Designing a minibinder against a putative phage associated protein

An arginine sits in a short loop between two helices of our target, a putative phage associated protein from Pseudomonadota. That loop and the nearby surface form the site for a 91-residue minibinder. Every structure and change in binding here comes from computer prediction, with nothing measured at the bench.

The target, possibly one domain of the protein: MIDGQPITLGGREFVAPPVPFSCMRRFADVFEGRATPTVEVMADIVFAALKRNYPDLDQKVFEDECLDVGNLNLAFRAVMQASSAREAAPSGEA

The starting binder: SLKLSEKDLEKMYKLIRKTRKVLLSNEKVGDLYMIVMFHPKELKLTEKDLEKMLKGSKGFSKEDRKVVEEFIKEYKILIKKAKKLAKKKKN

Predicted complex (target, then binder):
């Protein structure tokens, strides 16, 4: 199991790892802060991350039974946080 | 409403990437910060929102609170730039 952010969705506990590189590439604009994700994109990003730790997770079942309108932002925030690096001294680039 | 120029929008994207891990770490700060991530060009946070963000960061480590303070400082600079641009375009 890959280390990450603990979250509870639909009464089920998950550890949300960083997204796979293929996900980061597919949604590069979102990860670079250049685009606002739709709810569909948010759900796809969350699922792509969780699939790494839960390979038997079915996307339709996950979206029907674990995600909802009340927890999508929480789930997305956790996955984005897990997928972010702490940048060392970016102000030193000036 | 206020909008960033394309040049300053790139500065916002860089600011977001730099600060995201810290500012998403807590619900109070993170929920306000997600508004920035979703609407980086539109500068939707008010000064009251930024005050709430600062207050919500009191539980952060000293180092992480400095990141929140840097975000707020840079966001306010971008607001000033957007206001200056809006004034110039409207004559």
């Amino acid at each position: 199991m890959i280390d990450g952010q603990p979250i509870t969705l639909g009464g089920r506990e998950f550890v949300a790892p960083p997204v796979p590189f293929s996900c980061m590439r597919r949604f590069a604009d979102v990860f670079e802060g250049r685009a606002t994700p739709t709810v569909e994109v948010m759900a796809d990003i969350v699922f792509a991350a969780l699939k790494r730790n839960y390979p038997d997770l079915d996307q339709k079942v996950f979206e029907d039974e674990c995600l909802d309108v009340g927890n999508l932002n929480l789930a997305f925030r956790a996955v984005m946080q897990a997928s972010s690096a702490r940048e060392a001294a970016p102000s030193g680039e000036a | 409403s206020l909008k960033l120029s394309e040049k300053d929008l790139e500065k916002m994207y860089k600011l977001i990437r730099k600060t995201r891990k810290v500012l998403l770490s807590n619900e109070k700060v993170g929920d306000l910060y997600m508004i920035v991530m979703f609407h980086p060009k539109e500068l939707k946070l008010t000064e009251k929102d930024l005050e709430k963000m600062l207050k919500g960061s009191k539980g952060f480590s000293k180092e992480d609170r400095k990141v929140v303070e840097e975000f707020i400082k840079e966001y306010k600079i971008l607001i000033k730039k957007a206001k200056k641009l809006a004034k110039k375009k409207k004559n």

Each design makes a swap in the parent sequence, the best binder so far, and is compared with it. The first parent has no reliably predicted position on the target.

Problem: What is the expected affinity change for the F38Y variant?

Solution: A decrease. The swap adds a hydroxyl to an aromatic ring in the binder's second helix. Neither version docks convincingly, so contacts cannot explain the difference.

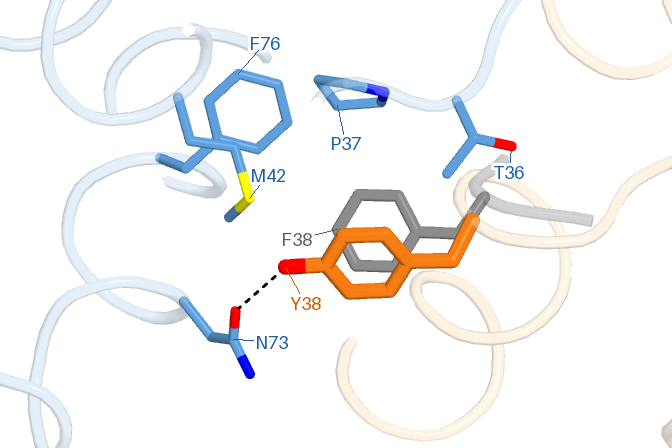
F38Y near target T36, P37, M42, N73 and F76, with the old side chain gray, the new one orange and target residues blue. These views use one predicted model apiece and draw its polar contacts as dashes; the text follows the consensus of the predictions, so the two can differ.

Problem: What does G30N do to predicted binding?

Solution: It weakens it. A polar side chain appears where the second helix had none, but the complex remains too uncertain to show why this hurts.

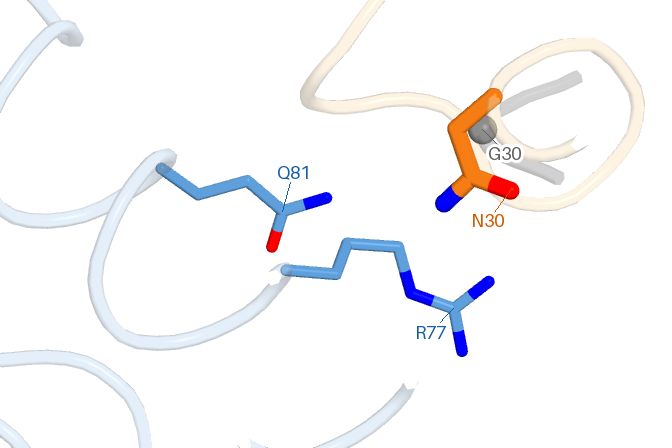
G30N near target R77 and Q81.

Problem: True or false: the M12Y variant would outperform the parent sequence in binding the target.

Solution: True, and by a wide predicted margin. The binder now has a credible pose, although Y12, in its first helix, makes no lasting contact with the target. The effect may be indirect, with the ring perhaps steadying the binder's fold. M12Y joins the parent sequence.

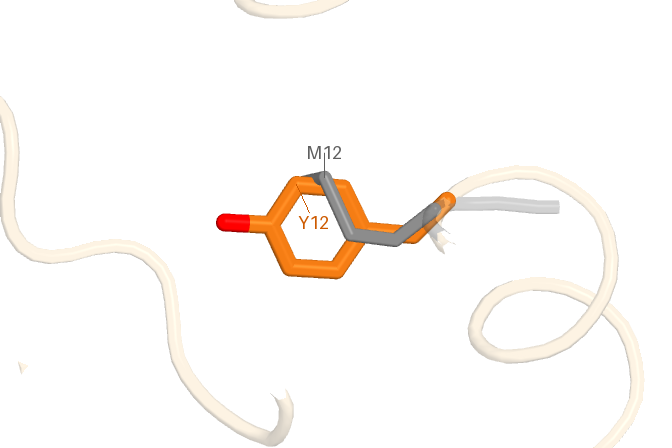
M12Y, with no target residue close enough to draw.

Problem: What is the expected affinity change for the E27P variant?

Solution: A large decrease. E27, in the second helix, only grazes target R77, yet with proline the pose becomes unreliable. Proline's rigid ring may distort the backbone, and the swap also removes a negative charge near that arginine.

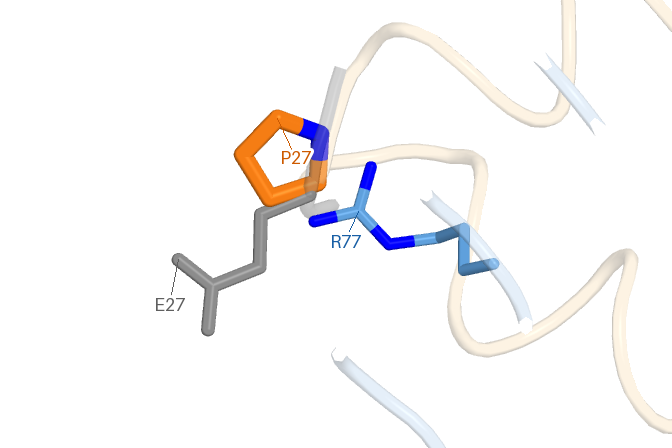
E27P overlaid on the parent's pose, near target R77.

Problem: What does R17Y do to predicted binding?

Solution: It weakens it sharply. From the first helix, R17 lies against target E32 and hydrogen-bonds to its backbone, despite the like charge of target R34 nearby. With tyrosine there is no clear docking. A stiff, neutral ring probably cannot replace a flexible, positive side chain beside this glutamate.

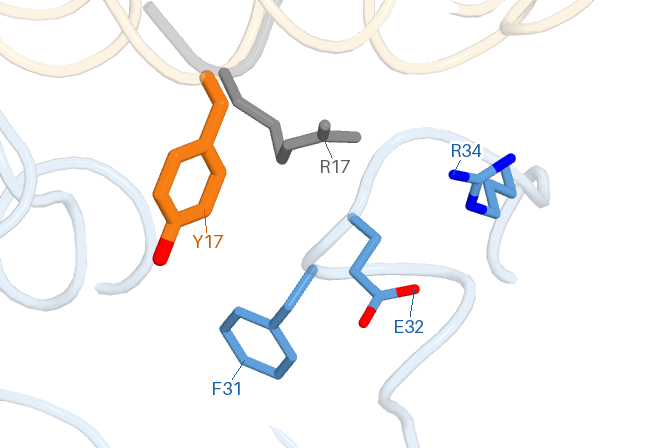
R17Y near target F31, E32 and R34.

Problem: True or false: the K21P variant would bind the target better than the parent sequence.

Solution: False, it is predicted to fall far short. K21, in the first helix, hydrogen-bonds through its own backbone to target Q81, bonds to the backbone of Q81 and S84, and rests along target S84, A85 and R86. The variant has no dependable pose. Proline lacks lysine's reach and amino group, and likely disrupts the helix too.

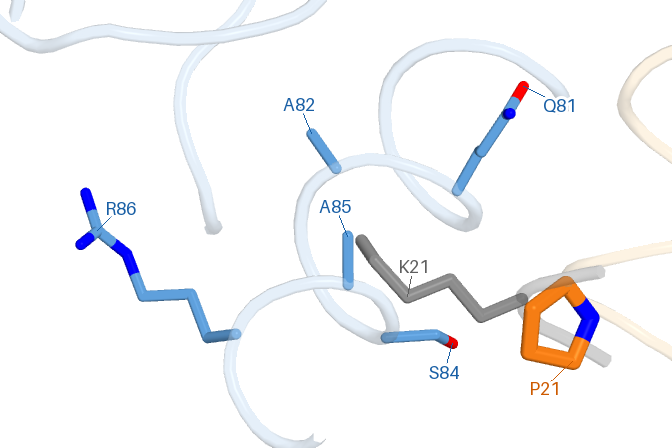
K21P near target Q81, A82, S84, A85 and R86.

Problem: What is the expected affinity change for the L24W variant?

Solution: A steep drop. L24, in the first helix, nestles against R77, M80 and Q81 on a target helix, and its backbone hydrogen-bonds to R77. Tryptophan leaves the docking uncertain. It is also hydrophobic, but probably too bulky for the space.

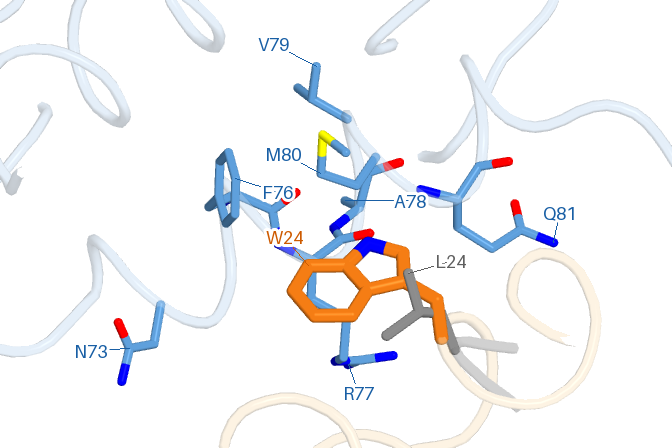
L24W overlaid on the parent's pose, near target F76, R77, M80 and Q81.

Problem: What does F38Y do to predicted binding in the parent that carries M12Y?

Solution: It weakens it greatly. Here F38 sits against target T36, P37, M42 and N73, with a hydrogen bond from its backbone to T36. With tyrosine, that pose is no longer trustworthy. The added hydroxyl may crowd this partly hydrophobic patch or be buried without a partner.

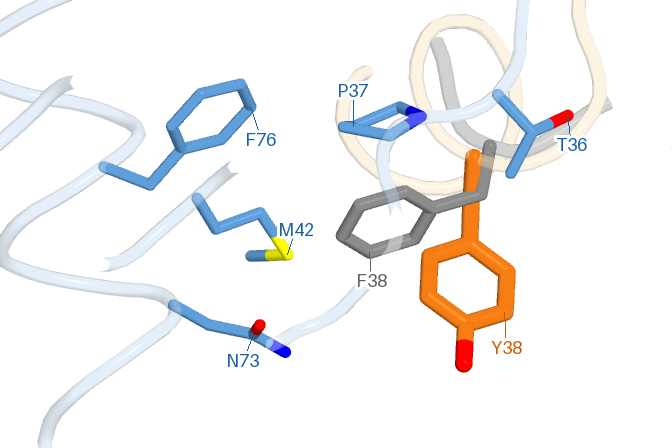
F38Y overlaid on the parent's pose, near target T36, P37, M42, N73 and F76.

Problem: True or false: the R20F variant would outperform the parent sequence.

Solution: False, its predicted binding is much weaker. R20, in the first helix, lies on target M80 and hydrogen-bonds to target S84 and the backbone of target F31. Phenylalanine gives no settled pose. It might suit the methionine, but cannot form the side-chain hydrogen bonds that appear to link these separate stretches of the target.

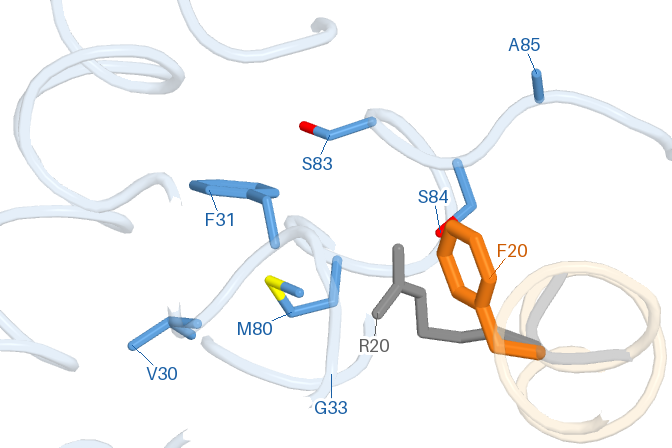
R20F overlaid on the parent's pose, near target V30, F31, M80 and S84.

Problem: What is the expected affinity change for the L24E variant?

Solution: A large decrease. Leucine's fit against target R77, M80 and Q81 gives way to an uncertain complex, even though glutamate could in principle pair with R77. Taken with L24W, this suggests the spot needs both hydrophobicity and moderate size.

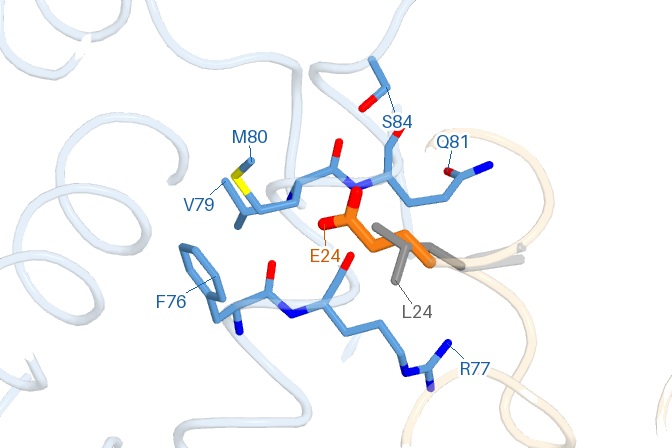
L24E overlaid on the parent's pose, near target R77, M80 and Q81.

Problem: What does R17A do to predicted binding?

Solution: It weakens it severely. Alanine is too short to reproduce arginine's packing and hydrogen bond at target E32, and no reliable pose emerges. Since a small residue fares poorly just as tyrosine does, arginine's reach and polar tip seem worth any repulsion from target R34.

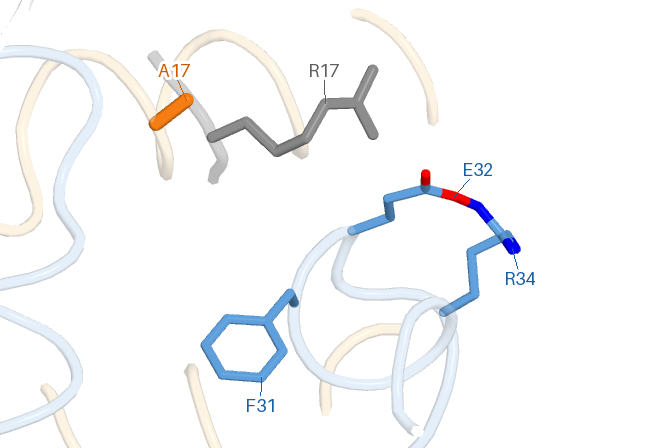
R17A near target F31, E32 and R34.

Problem: True or false: the F38L variant would beat the parent sequence at binding the target.

Solution: False, it is expected to underperform. Leucine keeps the backbone hydrogen bond to target T36 and still meets target P37 and M42, but loses phenylalanine's packing against T36 and N73. It appears to have suitable chemistry while covering too little of the patch.

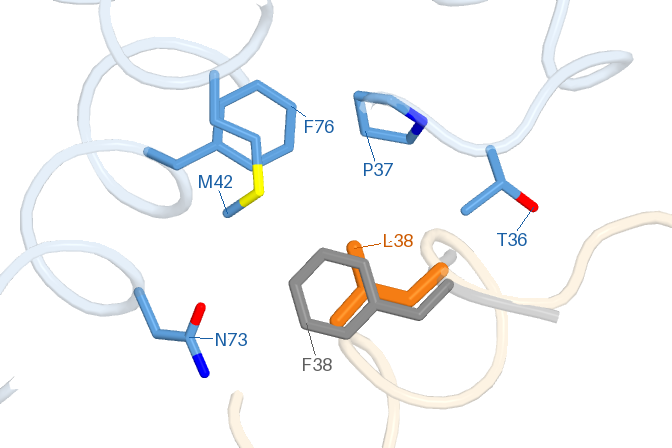
F38L near target T36, P37, M42, N73 and F76.

Problem: What is the expected affinity change for the Y13A variant?

Solution: A large increase. Y13, in the first helix, leans on target G33 and R34, while alanine touches only R34. Binder I16 and P40 now settle against G33, though binder M34 loses contact with target N73. Removing the ring plausibly lets the target loop sit more snugly against the binder. Y13A is carried forward in the parent sequence.

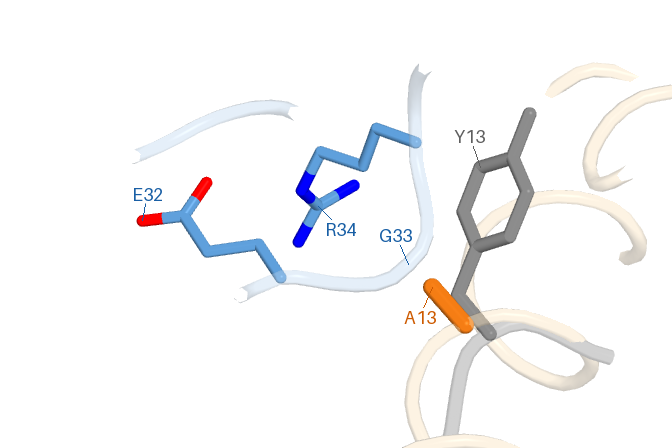
Y13A near target E32, G33 and R34.

Problem: What does F38N do to predicted binding?

Solution: It weakens it. The backbone hydrogen bond to target T36 survives, but packing against target P37, M42 and N73 disappears, and binder P40 leaves target G33. A small, polar amide seems a poor substitute for a broad hydrophobic ring.

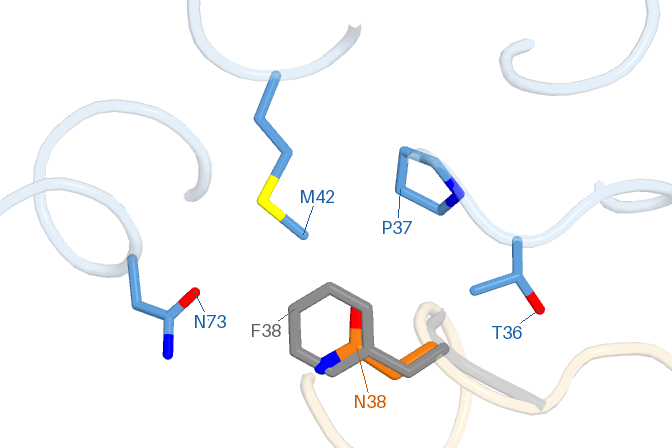
F38N near target T36, P37, M42 and N73.

Problem: True or false: the G30E variant would outperform the parent sequence.

Solution: False, it is predicted to trail far behind. G30 just brushes target R77, so a salt bridge might seem within reach, but glutamate leaves the binder without a convincing pose. As asparagine also hurt, there may be little room for a side chain here.

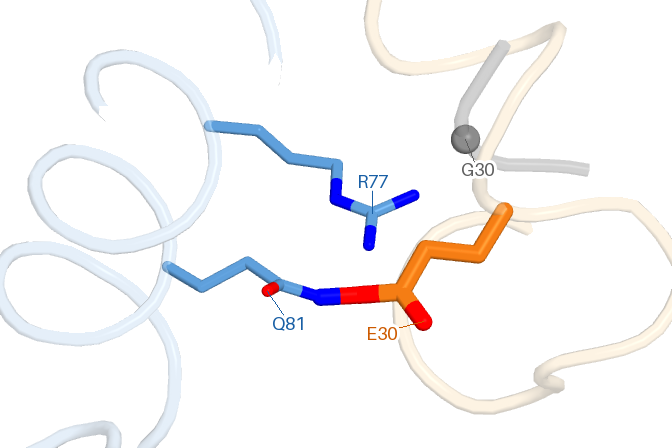
G30E near target R77 and Q81.

Problem: What is the expected affinity change for the E10D variant?

Solution: None to speak of. E10, in the first helix, forms a salt bridge with target R34, the loop arginine, and the shorter aspartate preserves it. Binder P40 loses touch with target G33 at no evident cost. The parent keeps E10.

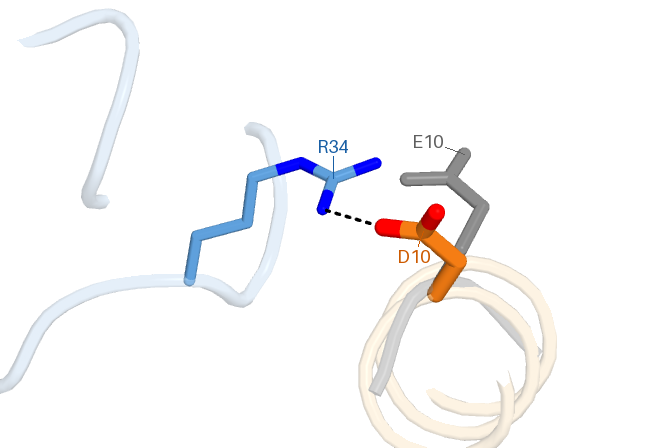
E10D near target R34.

Problem: What does I79V do to predicted binding?

Solution: Nothing notable; it holds steady. Neither hydrophobic side chain engages the target from this position in the fourth helix. Binder F38 picks up contact with target F76 without a clear benefit, and the parent is unchanged.

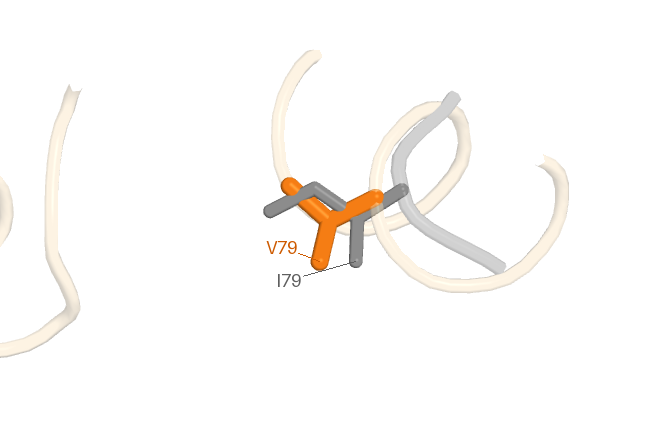
I79V, with no target residue close enough to draw.

Problem: True or false: the E10K variant would bind the target better than the parent sequence.

Solution: False, it is expected to bind less well. The salt bridge to target R34 is gone, and lysine finds no steady partner. Binder A13 and R17 also lose their proximity to R34, and P40 leaves target G33, while F38 gains target F76. Given that aspartate is tolerated, negative charge seems to be what holds R34 in place.

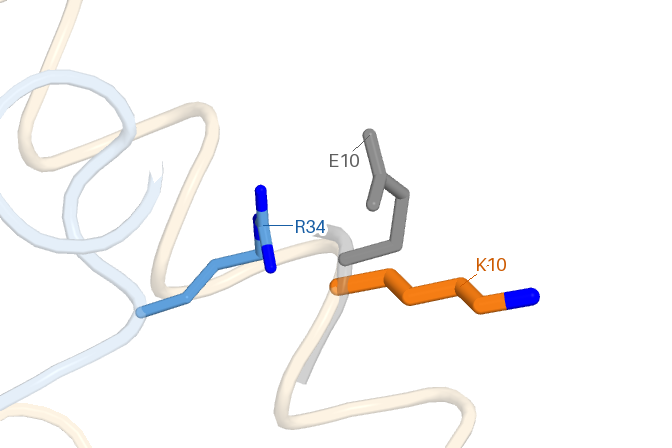
E10K near target R34.

Problem: What is the expected affinity change for the L85K variant?

Solution: Essentially none. This fourth-helix position makes no stable target contact with either leucine or lysine, which likely explains why it accepts a charge. Binder F38 gains target F76 and binder P40 loses target G33, with no net effect. The parent stays as it is.

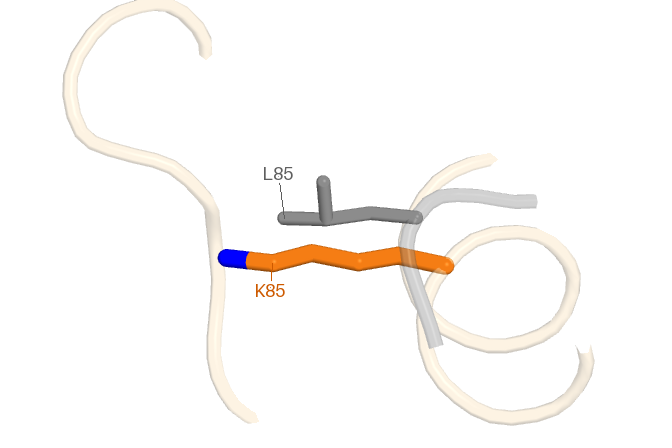
L85K, with no target residue close enough to draw.

The best design overall is M12Y+Y13A, with a confidently modelled interface and far better predicted binding than the starting binder.

Its sequence: SLKLSEKDLEKYAKLIRKTRKVLLSNEKVGDLYMIVMFHPKELKLTEKDLEKMLKGSKGFSKEDRKVVEEFIKEYKILIKKAKKLAKKKKN

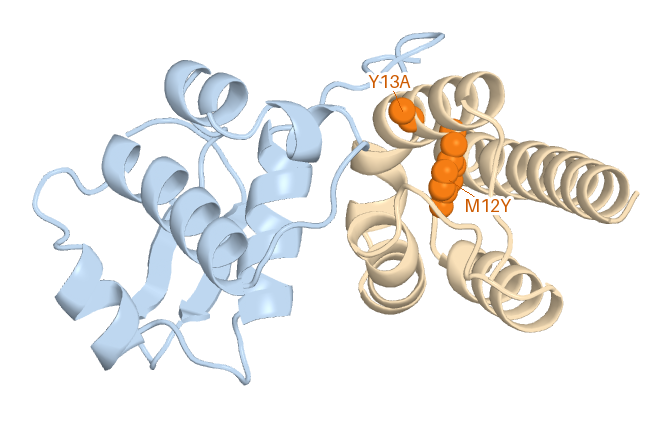
The final complex, with the target pale blue, the binder pale orange and the side chains that differ from the start as orange spheres.

What does this target want from a binder? The predictions favor a first helix with an acid at position 10 to pair with target R34, and a small alanine at 13 beside the same loop. They favor long, positive hydrogen-bond donors along that helix: R17 at target E32, R20 between target F31 and S84, and K21 at target Q81 and S84. Moderate hydrophobic bulk suits position 24, where leucine meets target M80. Tyrosine is preferred to methionine at 12, apparently for indirect reasons.

In the second helix, the predictions favor glycine at 30 and phenylalanine at 38, against target P37, M42 and N73. Other modelled contacts remain untested by swaps, including binder M34 and M37 on target F76, binder K18 on target E87, and a salt bridge from binder D64 to target R86.

The predictions argue against proline at 21 or 27, aromatic rings at 17 or 20, alanine at 17, tryptophan or glutamate at 24, and positive charge at 10. They also discourage asparagine or glutamate at 30 and any of the tested replacements for F38, even one that adds only a hydroxyl.